# Nanobody substitutions at the AcpP2 interface

The target is the AcpP2 protein from Polyangiales.

Target sequence: MNRQEIFDLIARHAREVLPELEQHRFQDSDRLQDLGANSVDRAEIVMLTLESLSLKIPRVETFGPSNIGELADLLHAKLRGA

Starting nanobody, numbered sequentially along the chain: QVQLVESGGGSVQAGGSLRLSCAASGYTSSIKAMGWFRQAPGKEREGVAALLRGDGSAYYADSVKGRFTVSLDNAKNTVYLQMNSLKPEDTALYYCAAAKRSVISVDRAHRYDYWGQGTQVTVSA

The predicted pose of the binder on its target:
């Protein structure tokens, strides 16, 4: 799965958790907290994304990124290293 | 199909305790998360607690943290809500809910696929 597909997956799960984002056009610079996601919402979005990727890593390994683009980069690297 | 049946509601004085049960039946292997919601008369429904079936992680609304505990008996497909130090503002109809996908956001009802009929909890001053 390429980096863009991972980005789109994050965006899809963000809309599932936060339906008010249905019409939002996601960009790499978006931060989930700025889009209305509290800490639990952000954890849920990441958890759903890991489940969709079948990526079995501890969620704490996903805590570094500051925006959605960096999260996609991190998950893409984790899939290549798995 | 999944059916959810709540029980254990009733009347109690402030400071008292109640334990709610929610038994799931039907295609229960599809359930990944269970939660509790409540609705007082004239108010919007609000989330109370959520529990992930896989690792047993539990999440709570701020208004109930330290007082309520959610737990799961996988063998019986039953989730429990232990309610301690009850207050009159806890008076509500309590609903059990279940989801086919992981849910940890306590107050996002749209994330749940199945709902019970509710059990009444009344806390008198």
């Amino acid at each position: 799965m390429n980096r863009q597909e991972i980005f789109d997956l994050i965006a899809r799960h963000a809309r599932e958790v936060l339906p008010e984002l249905e019409q939002h056009r996601f960009q790499d610079s978006d931060r989930l907290q700025d889009l209305g996601a509290n800490s639990v919402d952000r954890a849920e979005i990441v958890m759903l994304t890991l489940e969709s990727l079948s990526l079995k890593i501890p969620r704490v390994e996903t805590f570094g990124p500051s925006n959605i683009g960096e999260l996609a980069d991190l998950l893409h690297a984790k899939l290549r290293g798995a | 199909q999944v059916q959810l049946v709540e029980s254990g509601g009733g009347s109690v004085q402030a400071g008292g305790s109640l334990r709610l049960s929610c038994a799931a039946s039907g295609y229960t292997s599809s359930i990944k998360a269970m939660g509790w919601f409540r609705q007082a008369p004239g108010k919007e429904r609000e989330g109370v607690a959520a529990l992930l079936r896989g690792d047993g992680s539990a999440y709570y609304a701020d208004s109930v943290k330290g007082r309520f505990t959610v737990s799961l008996d996988n063998a019986k497909n039953t989730v429990y809500l232990q309610m301690n130090s009850l207050k009159p503002e806890d008076t509500a109809l309590y609903y059990c809910a279940a989801a086919k996908r992981s849910v940890i956001s306590v107050d996002r009802a749209h994330r749940y696929d199945y709902w019970g009929q509710g059990t009444q909890v009344t806390v008198s001053a």

All structures and binding effects here come from computation, and none is a laboratory measurement.

## CDR3 and the target's acidic residues

Step 1 makes S105M and R108S in the binder's CDR3 loop. Ser105 hydrogen-bonds to target Asp41 and Glu44, while Arg108 forms a salt bridge with Asp41 and contacts Val17. Is predicted binding tightened or loosened?

Result: Loosened greatly, by the look of it. The variant cannot be placed reliably on the target. Methionine lacks serine's hydroxyl and serine lacks arginine's charge, so Asp41 probably loses both partners.

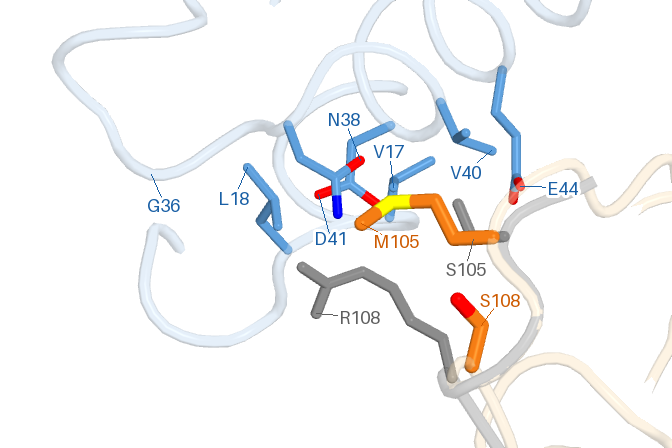
S105M and R108S, overlaid on the earlier pose near target Val17, Asp41 and Glu44, with old side chains gray, new ones orange and target residues blue. Here and below, any dashes link polar atoms that lie close in one sampled model; the text goes by what most predictions agree on, which may be fewer bonds.

Step 2 makes R101W and R111H in CDR3. Arg101 hydrogen-bonds to target His13 and pairs with Glu16, and Arg111 pairs with Glu44. Is this variant predicted to improve on the best design so far?

Result: No, it is a large step backward, with no dependable binding pose. Removing two positive charges opposite acidic residues is a plausible cause, though either substitution could dominate.

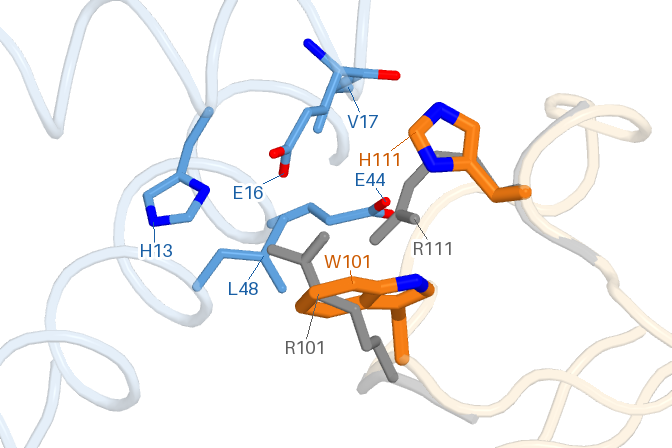
R101W and R111H, overlaid on the earlier pose near target His13, Glu16 and Glu44.

Step 3 makes I104E and A109E in CDR3. Ile104 nestles among target Val40, Ala43, Glu44 and Met47, with a backbone hydrogen bond to Glu44. Ala109 has no lasting contact. Does the pair sacrifice predicted binding strength?

Result: Yes, a great deal, and the binder's placement becomes uncertain. Glutamate likely suits the largely nonpolar patch poorly, and an acidic surface may repel both added charges.

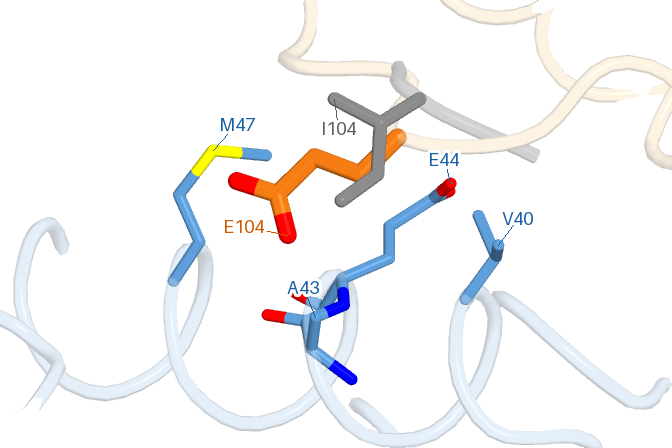
I104E, overlaid on the earlier pose near target Val40, Ala43, Glu44 and Met47.

Step 4 makes R108I and R111P, replacing the CDR3 arginines that pair with target Asp41 and Glu44. Does this reduce the expected affinity?

Result: Yes, sharply, and no credible complex emerges. Neither new residue can form a salt bridge, and proline may also distort the loop.

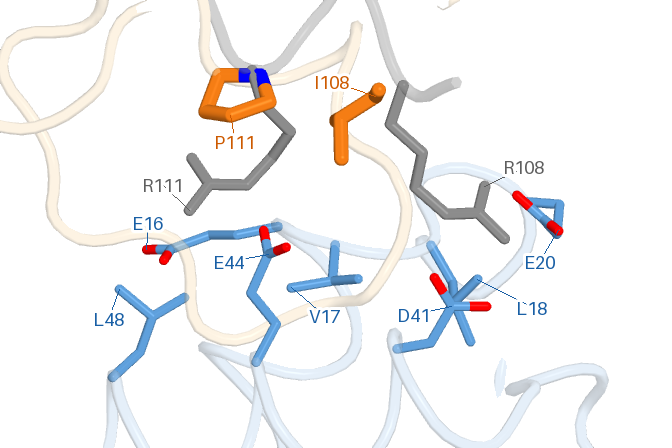
R108I and R111P, overlaid on the earlier pose near target Val17, Asp41 and Glu44.

## Around the target's Met47

Step 5 makes A33S in CDR1 and I104L in CDR3. Ala33 has no regular target contact, whereas Ile104 lies against the target helix from Val40 to Met47. Does this strengthen or weaken the modelled complex?

Result: It weakens it severely, leaving the pose unresolved. Both substitutions are chemically mild, and the contacts do not explain the loss.

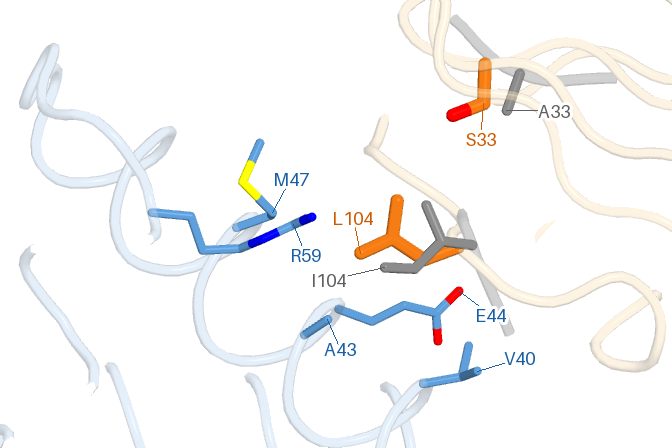
I104L and A33S, with target Val40, Ala43, Glu44 and Met47.

Step 6 makes L52V in CDR2 and S105M in CDR3. Leu52 rests against target Met47, and Ser105 hydrogen-bonds to Asp41 and Glu44. In what direction, if any, would predicted binding move?

Result: Steeply downward, with no trustworthy placement. Valine may be too short to reach Met47, and methionine may crowd a spot that fits serine.

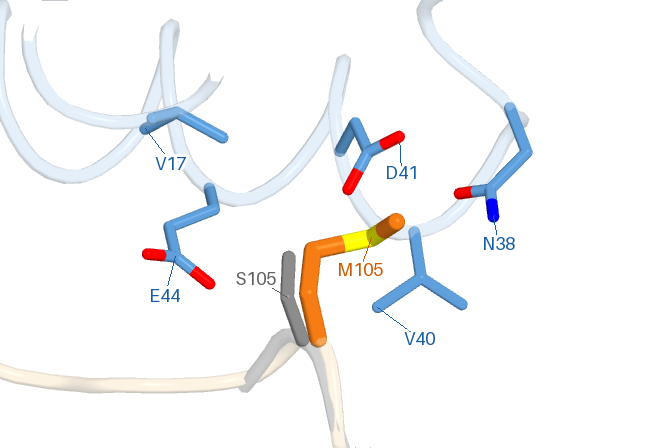
S105M, overlaid on the earlier pose near target Val40, Asp41 and Glu44.

Step 7 makes S102I and I104L in CDR3. Ser102 touches target Met47 and hydrogen-bonds to Glu51, while Ile104 contacts Val40, Ala43, Glu44 and Met47. Is modelled binding tightened or loosened?

Result: Tightened, it appears, and this variant replaces the start as the best design so far. Ile102 lies against target Met47, Leu48 and Glu51, and Leu104 keeps the old contacts except Val40. Binder Lys32 gains a salt bridge with Glu51, and Arg111 now touches Val17. Hydrogen bonds disappear from Arg101 to His13, from Ser105's side chain to Glu44 and from Arg108 to Val17's backbone.

Broader nonpolar contact and the new salt bridge probably outweigh those losses. I104L also appears in step 5, so its value may depend on its companion.

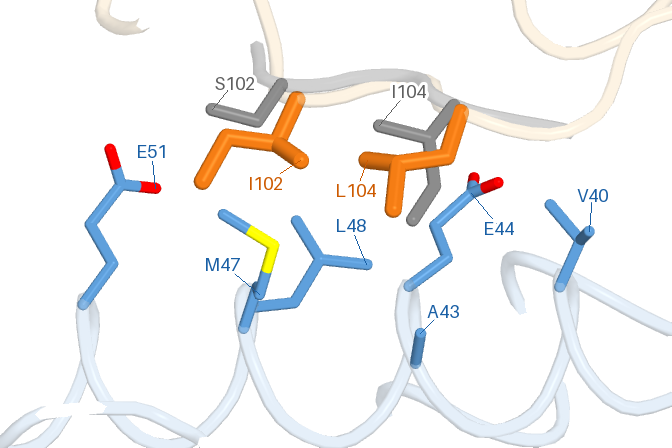
I104L and S102I, with target Ala43, Glu44, Met47, Leu48 and Glu51.

Step 8 makes M34A in CDR1 and L52I in CDR2. Met34 has no steady contact, and Leu52 now only grazes target Met47. Is this variant predicted to beat the best design so far?

Result: No, it falls far behind and has no reliable pose. Such faint target contact offers little explanation, though a change in loop support is possible.

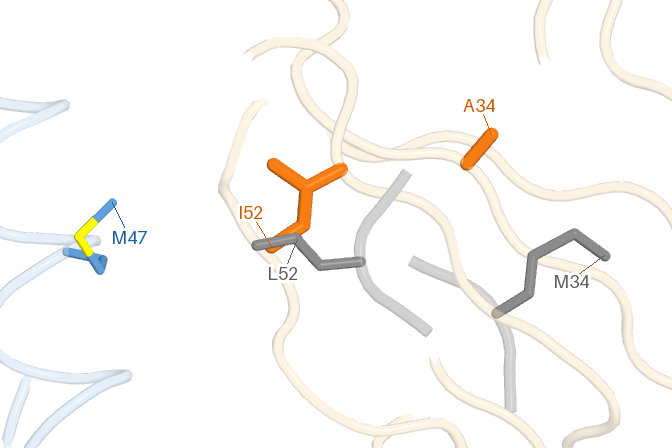
L52I and M34A, with target Met47.

Step 9 pairs L52I with V103F in CDR3. Leu52 brushes target Met47, and Val103 brushes Glu44. Does this sacrifice computed binding strength?

Result: Yes, heavily, and the binder finds no convincing position. Phenylalanine may be too bulky here, but L52I is common to this loss and the previous one, so isoleucine's branching near the backbone is also suspect.

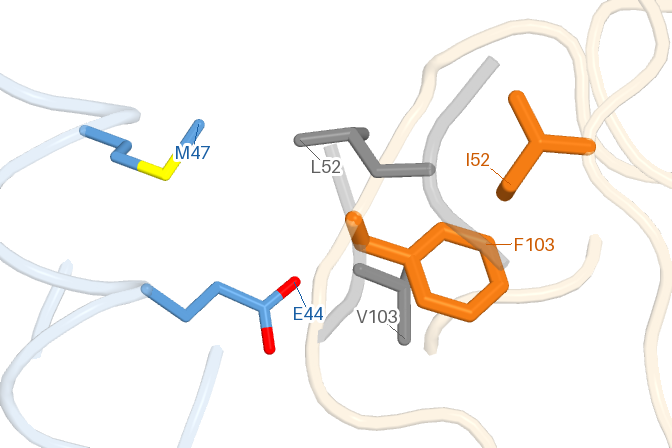
V103F and L52I, with target Glu44 and Met47.

## The surface from the target's Glu16 to Glu44

Step 10 makes Y59F in CDR2 and S105F in CDR3. Tyr59 lightly touches target Val40, and Ser105 retains a backbone hydrogen bond to Glu44. Does this reduce predicted affinity?

Result: Yes, greatly, and the complex is poorly defined. A phenyl ring may not fit at position 105, although the lost tyrosine hydroxyl could also matter.

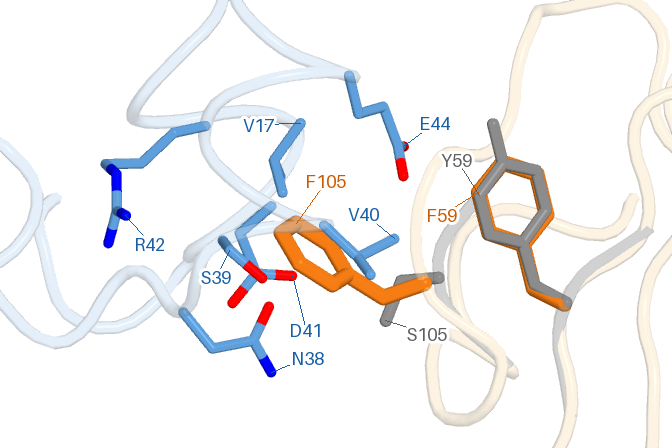
S105F and Y59F, overlaid on the earlier pose near target Val40, Asp41 and Glu44.

Step 11 makes S105T and H110N in CDR3. Ser105 has its backbone bond to target Glu44. His110 hydrogen-bonds to the backbone of Glu16 and Val17 and leans on Pro19. Is the computed complex strengthened or weakened?

Result: Much weakened, with no clear binding arrangement. Asparagine can hydrogen-bond but lacks a ring to lay against Pro19, and even threonine's extra methyl might crowd position 105.

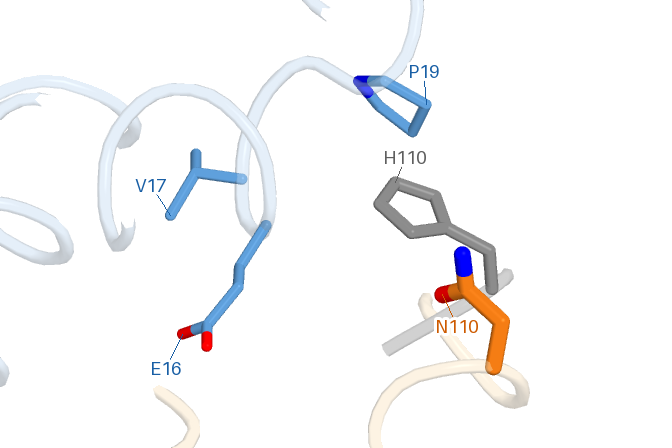
H110N, with target Glu16, Val17 and Pro19.

Step 12 makes R101P and R108A in CDR3. Arg101 pairs with target Glu16, while Arg108 pairs with Asp41 and lies along Val17. Which way, if either, does predicted binding move?

Result: Far downward, and the pose cannot be established. Alanine has neither Arg108's reach nor its charge, a likely cost, though this step cannot separate it from the proline's effect.

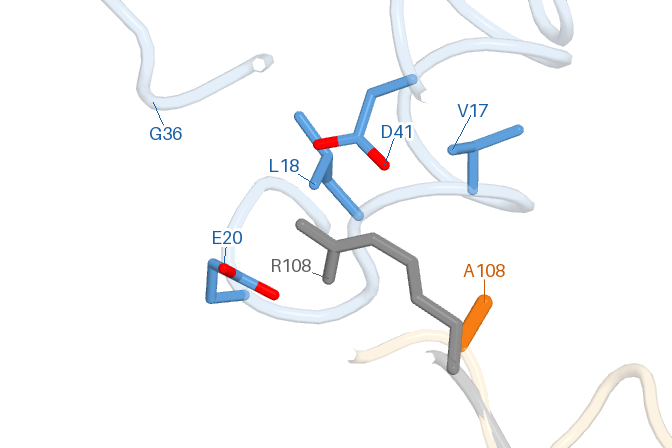
R108A, with target Val17, Leu18, Glu20 and Asp41.

Step 13 makes K32S in CDR1 and R108K in CDR3. Lys32 forms a salt bridge with target Glu51, and Arg108 engages Val17 and Asp41. Is predicted binding tightened or loosened?

Result: Loosened considerably, it seems. Lys108 keeps the Val17 contact and the Asp41 salt bridge but fits less closely against Asp41. Ser32 has no steady partner, and binder Arg111 loses Val17. The missing Glu51 bridge may be responsible, or lysine may poorly imitate arginine's broad, flat tip.

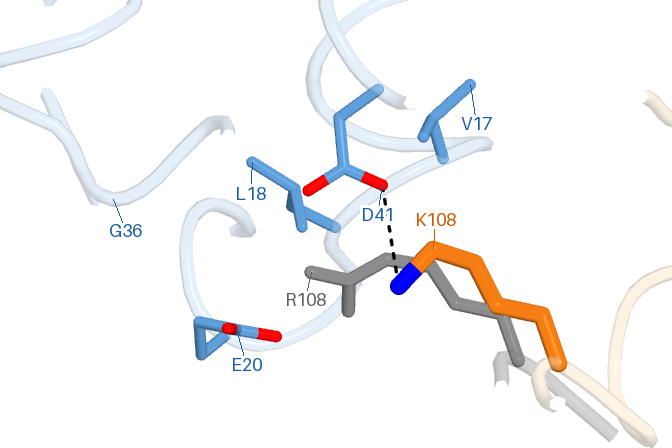
R108K, with target Val17, Leu18, Glu20 and Asp41.

Step 14 makes L104V and R108Q in CDR3. Leu104 sits against target Ala43, Glu44 and Met47, and Arg108 against Val17 and Asp41. Is an improvement on the best design so far predicted?

Result: No, a major setback, without a dependable pose. Valine probably covers less of the helix, and neutral glutamine cannot replace a salt bridge.

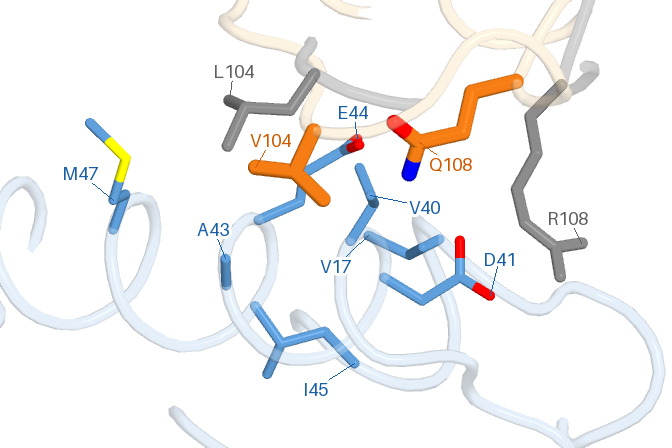
L104V and R108Q, overlaid on the earlier pose near target Val17, Asp41, Ala43, Glu44 and Met47.

Step 15 makes V103T and R108Y in CDR3. Val103 skims target Glu44, while Arg108 touches Val17 and pairs with Asp41. Is modelled binding strength sacrificed?

Result: Yes, substantially, and placement is unreliable. Threonine keeps valine's shape, so uncharged tyrosine is the likelier cause, though this remains an inference.

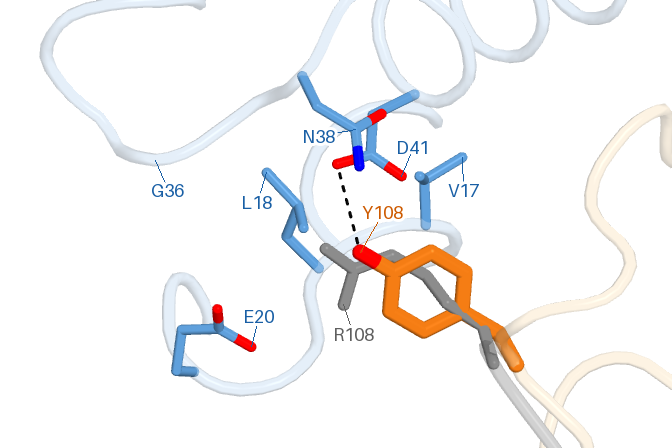
R108Y, with target Val17, Leu18, Glu20 and Asp41.

## The interface rim

Step 16 makes M34A in CDR1 and R101P in CDR3. Met34 has no lasting target contact, and Arg101 forms a salt bridge with target Glu16. Does this reduce expected affinity?

Result: No, it raises it, and both substitutions join the best design so far. Ala34 stays clear of the target, and Pro101 only grazes Leu48. The contacts do not explain the gain, but proline may stiffen CDR3 in a useful shape. Both substitutions are tolerated here, which points toward L52I and R108A as the liabilities in steps 8 and 12.

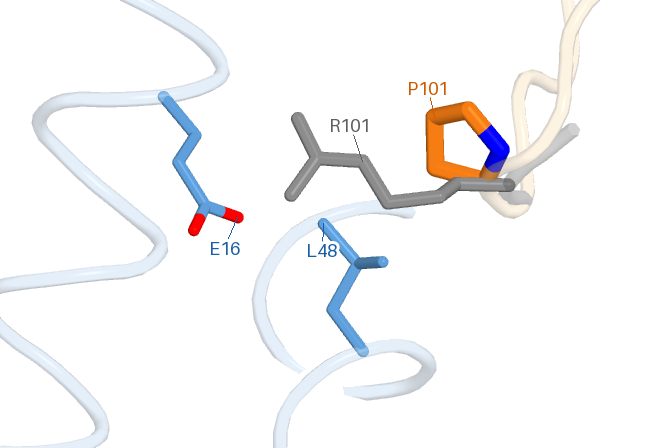
R101P, with target Glu16 and Leu48.

Step 17 makes L52V in CDR2 and D107S in CDR3. Leu52 faintly contacts target Met47, as Asp107 does Asn38. Does this strengthen or weaken the predicted complex?

Result: It weakens it markedly. Neither new residue keeps a steady contact, and binder Arg108 loses its contact with target Leu18. The original residues may help position the loops.

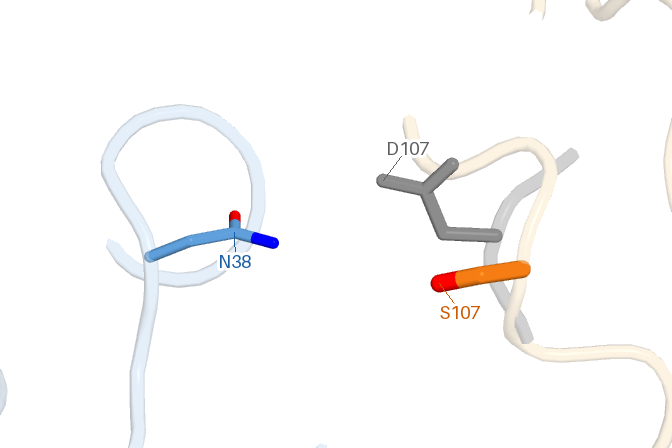
D107S, with target Asn38.

## What the predictions favor

The best design overall comes from step 16 and carries M34A, R101P, S102I and I104L. It is predicted to bind far better than the start, with moderate confidence in its interface.

Final sequence: QVQLVESGGGSVQAGGSLRLSCAASGYTSSIKAAGWFRQAPGKEREGVAALLRGDGSAYYADSVKGRFTVSLDNAKNTVYLQMNSLKPEDTALYYCAAAKPIVLSVDRAHRYDYWGQGTQVTVSA

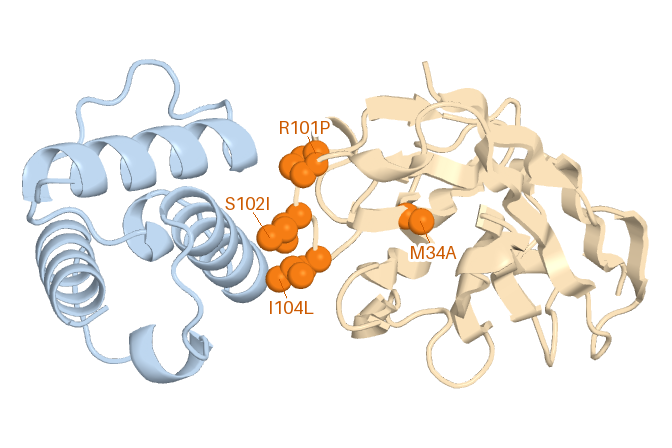
The final complex, with the target pale blue, the binder pale orange and side chains that differ from the start as orange spheres.

The predictions favor a nonpolar core flanked by positive charges. Binder Ile102 and Leu104 supply aliphatic side chains for the target helix around Ala43, Met47 and Leu48, and Leu104's backbone bonds to Glu44. Binder Lys32 pairs with target Glu51, Arg108 with Glu20 and Asp41, and Arg111 with Glu44. Both arginines also touch Val17, while His110 lays its ring against Pro19 and bonds to Glu16's backbone. Position 101 can do without its charge when it holds proline alongside Ala34.

The predictions also favor keeping a small serine at 105 and leucine at 52, despite their modest contacts. They disfavor replacing Arg108, even with lysine, removing the charge at 32 or 111, and putting an acidic or shorter side chain at 104. Because every step changes two residues, these preferences for individual positions remain inferences.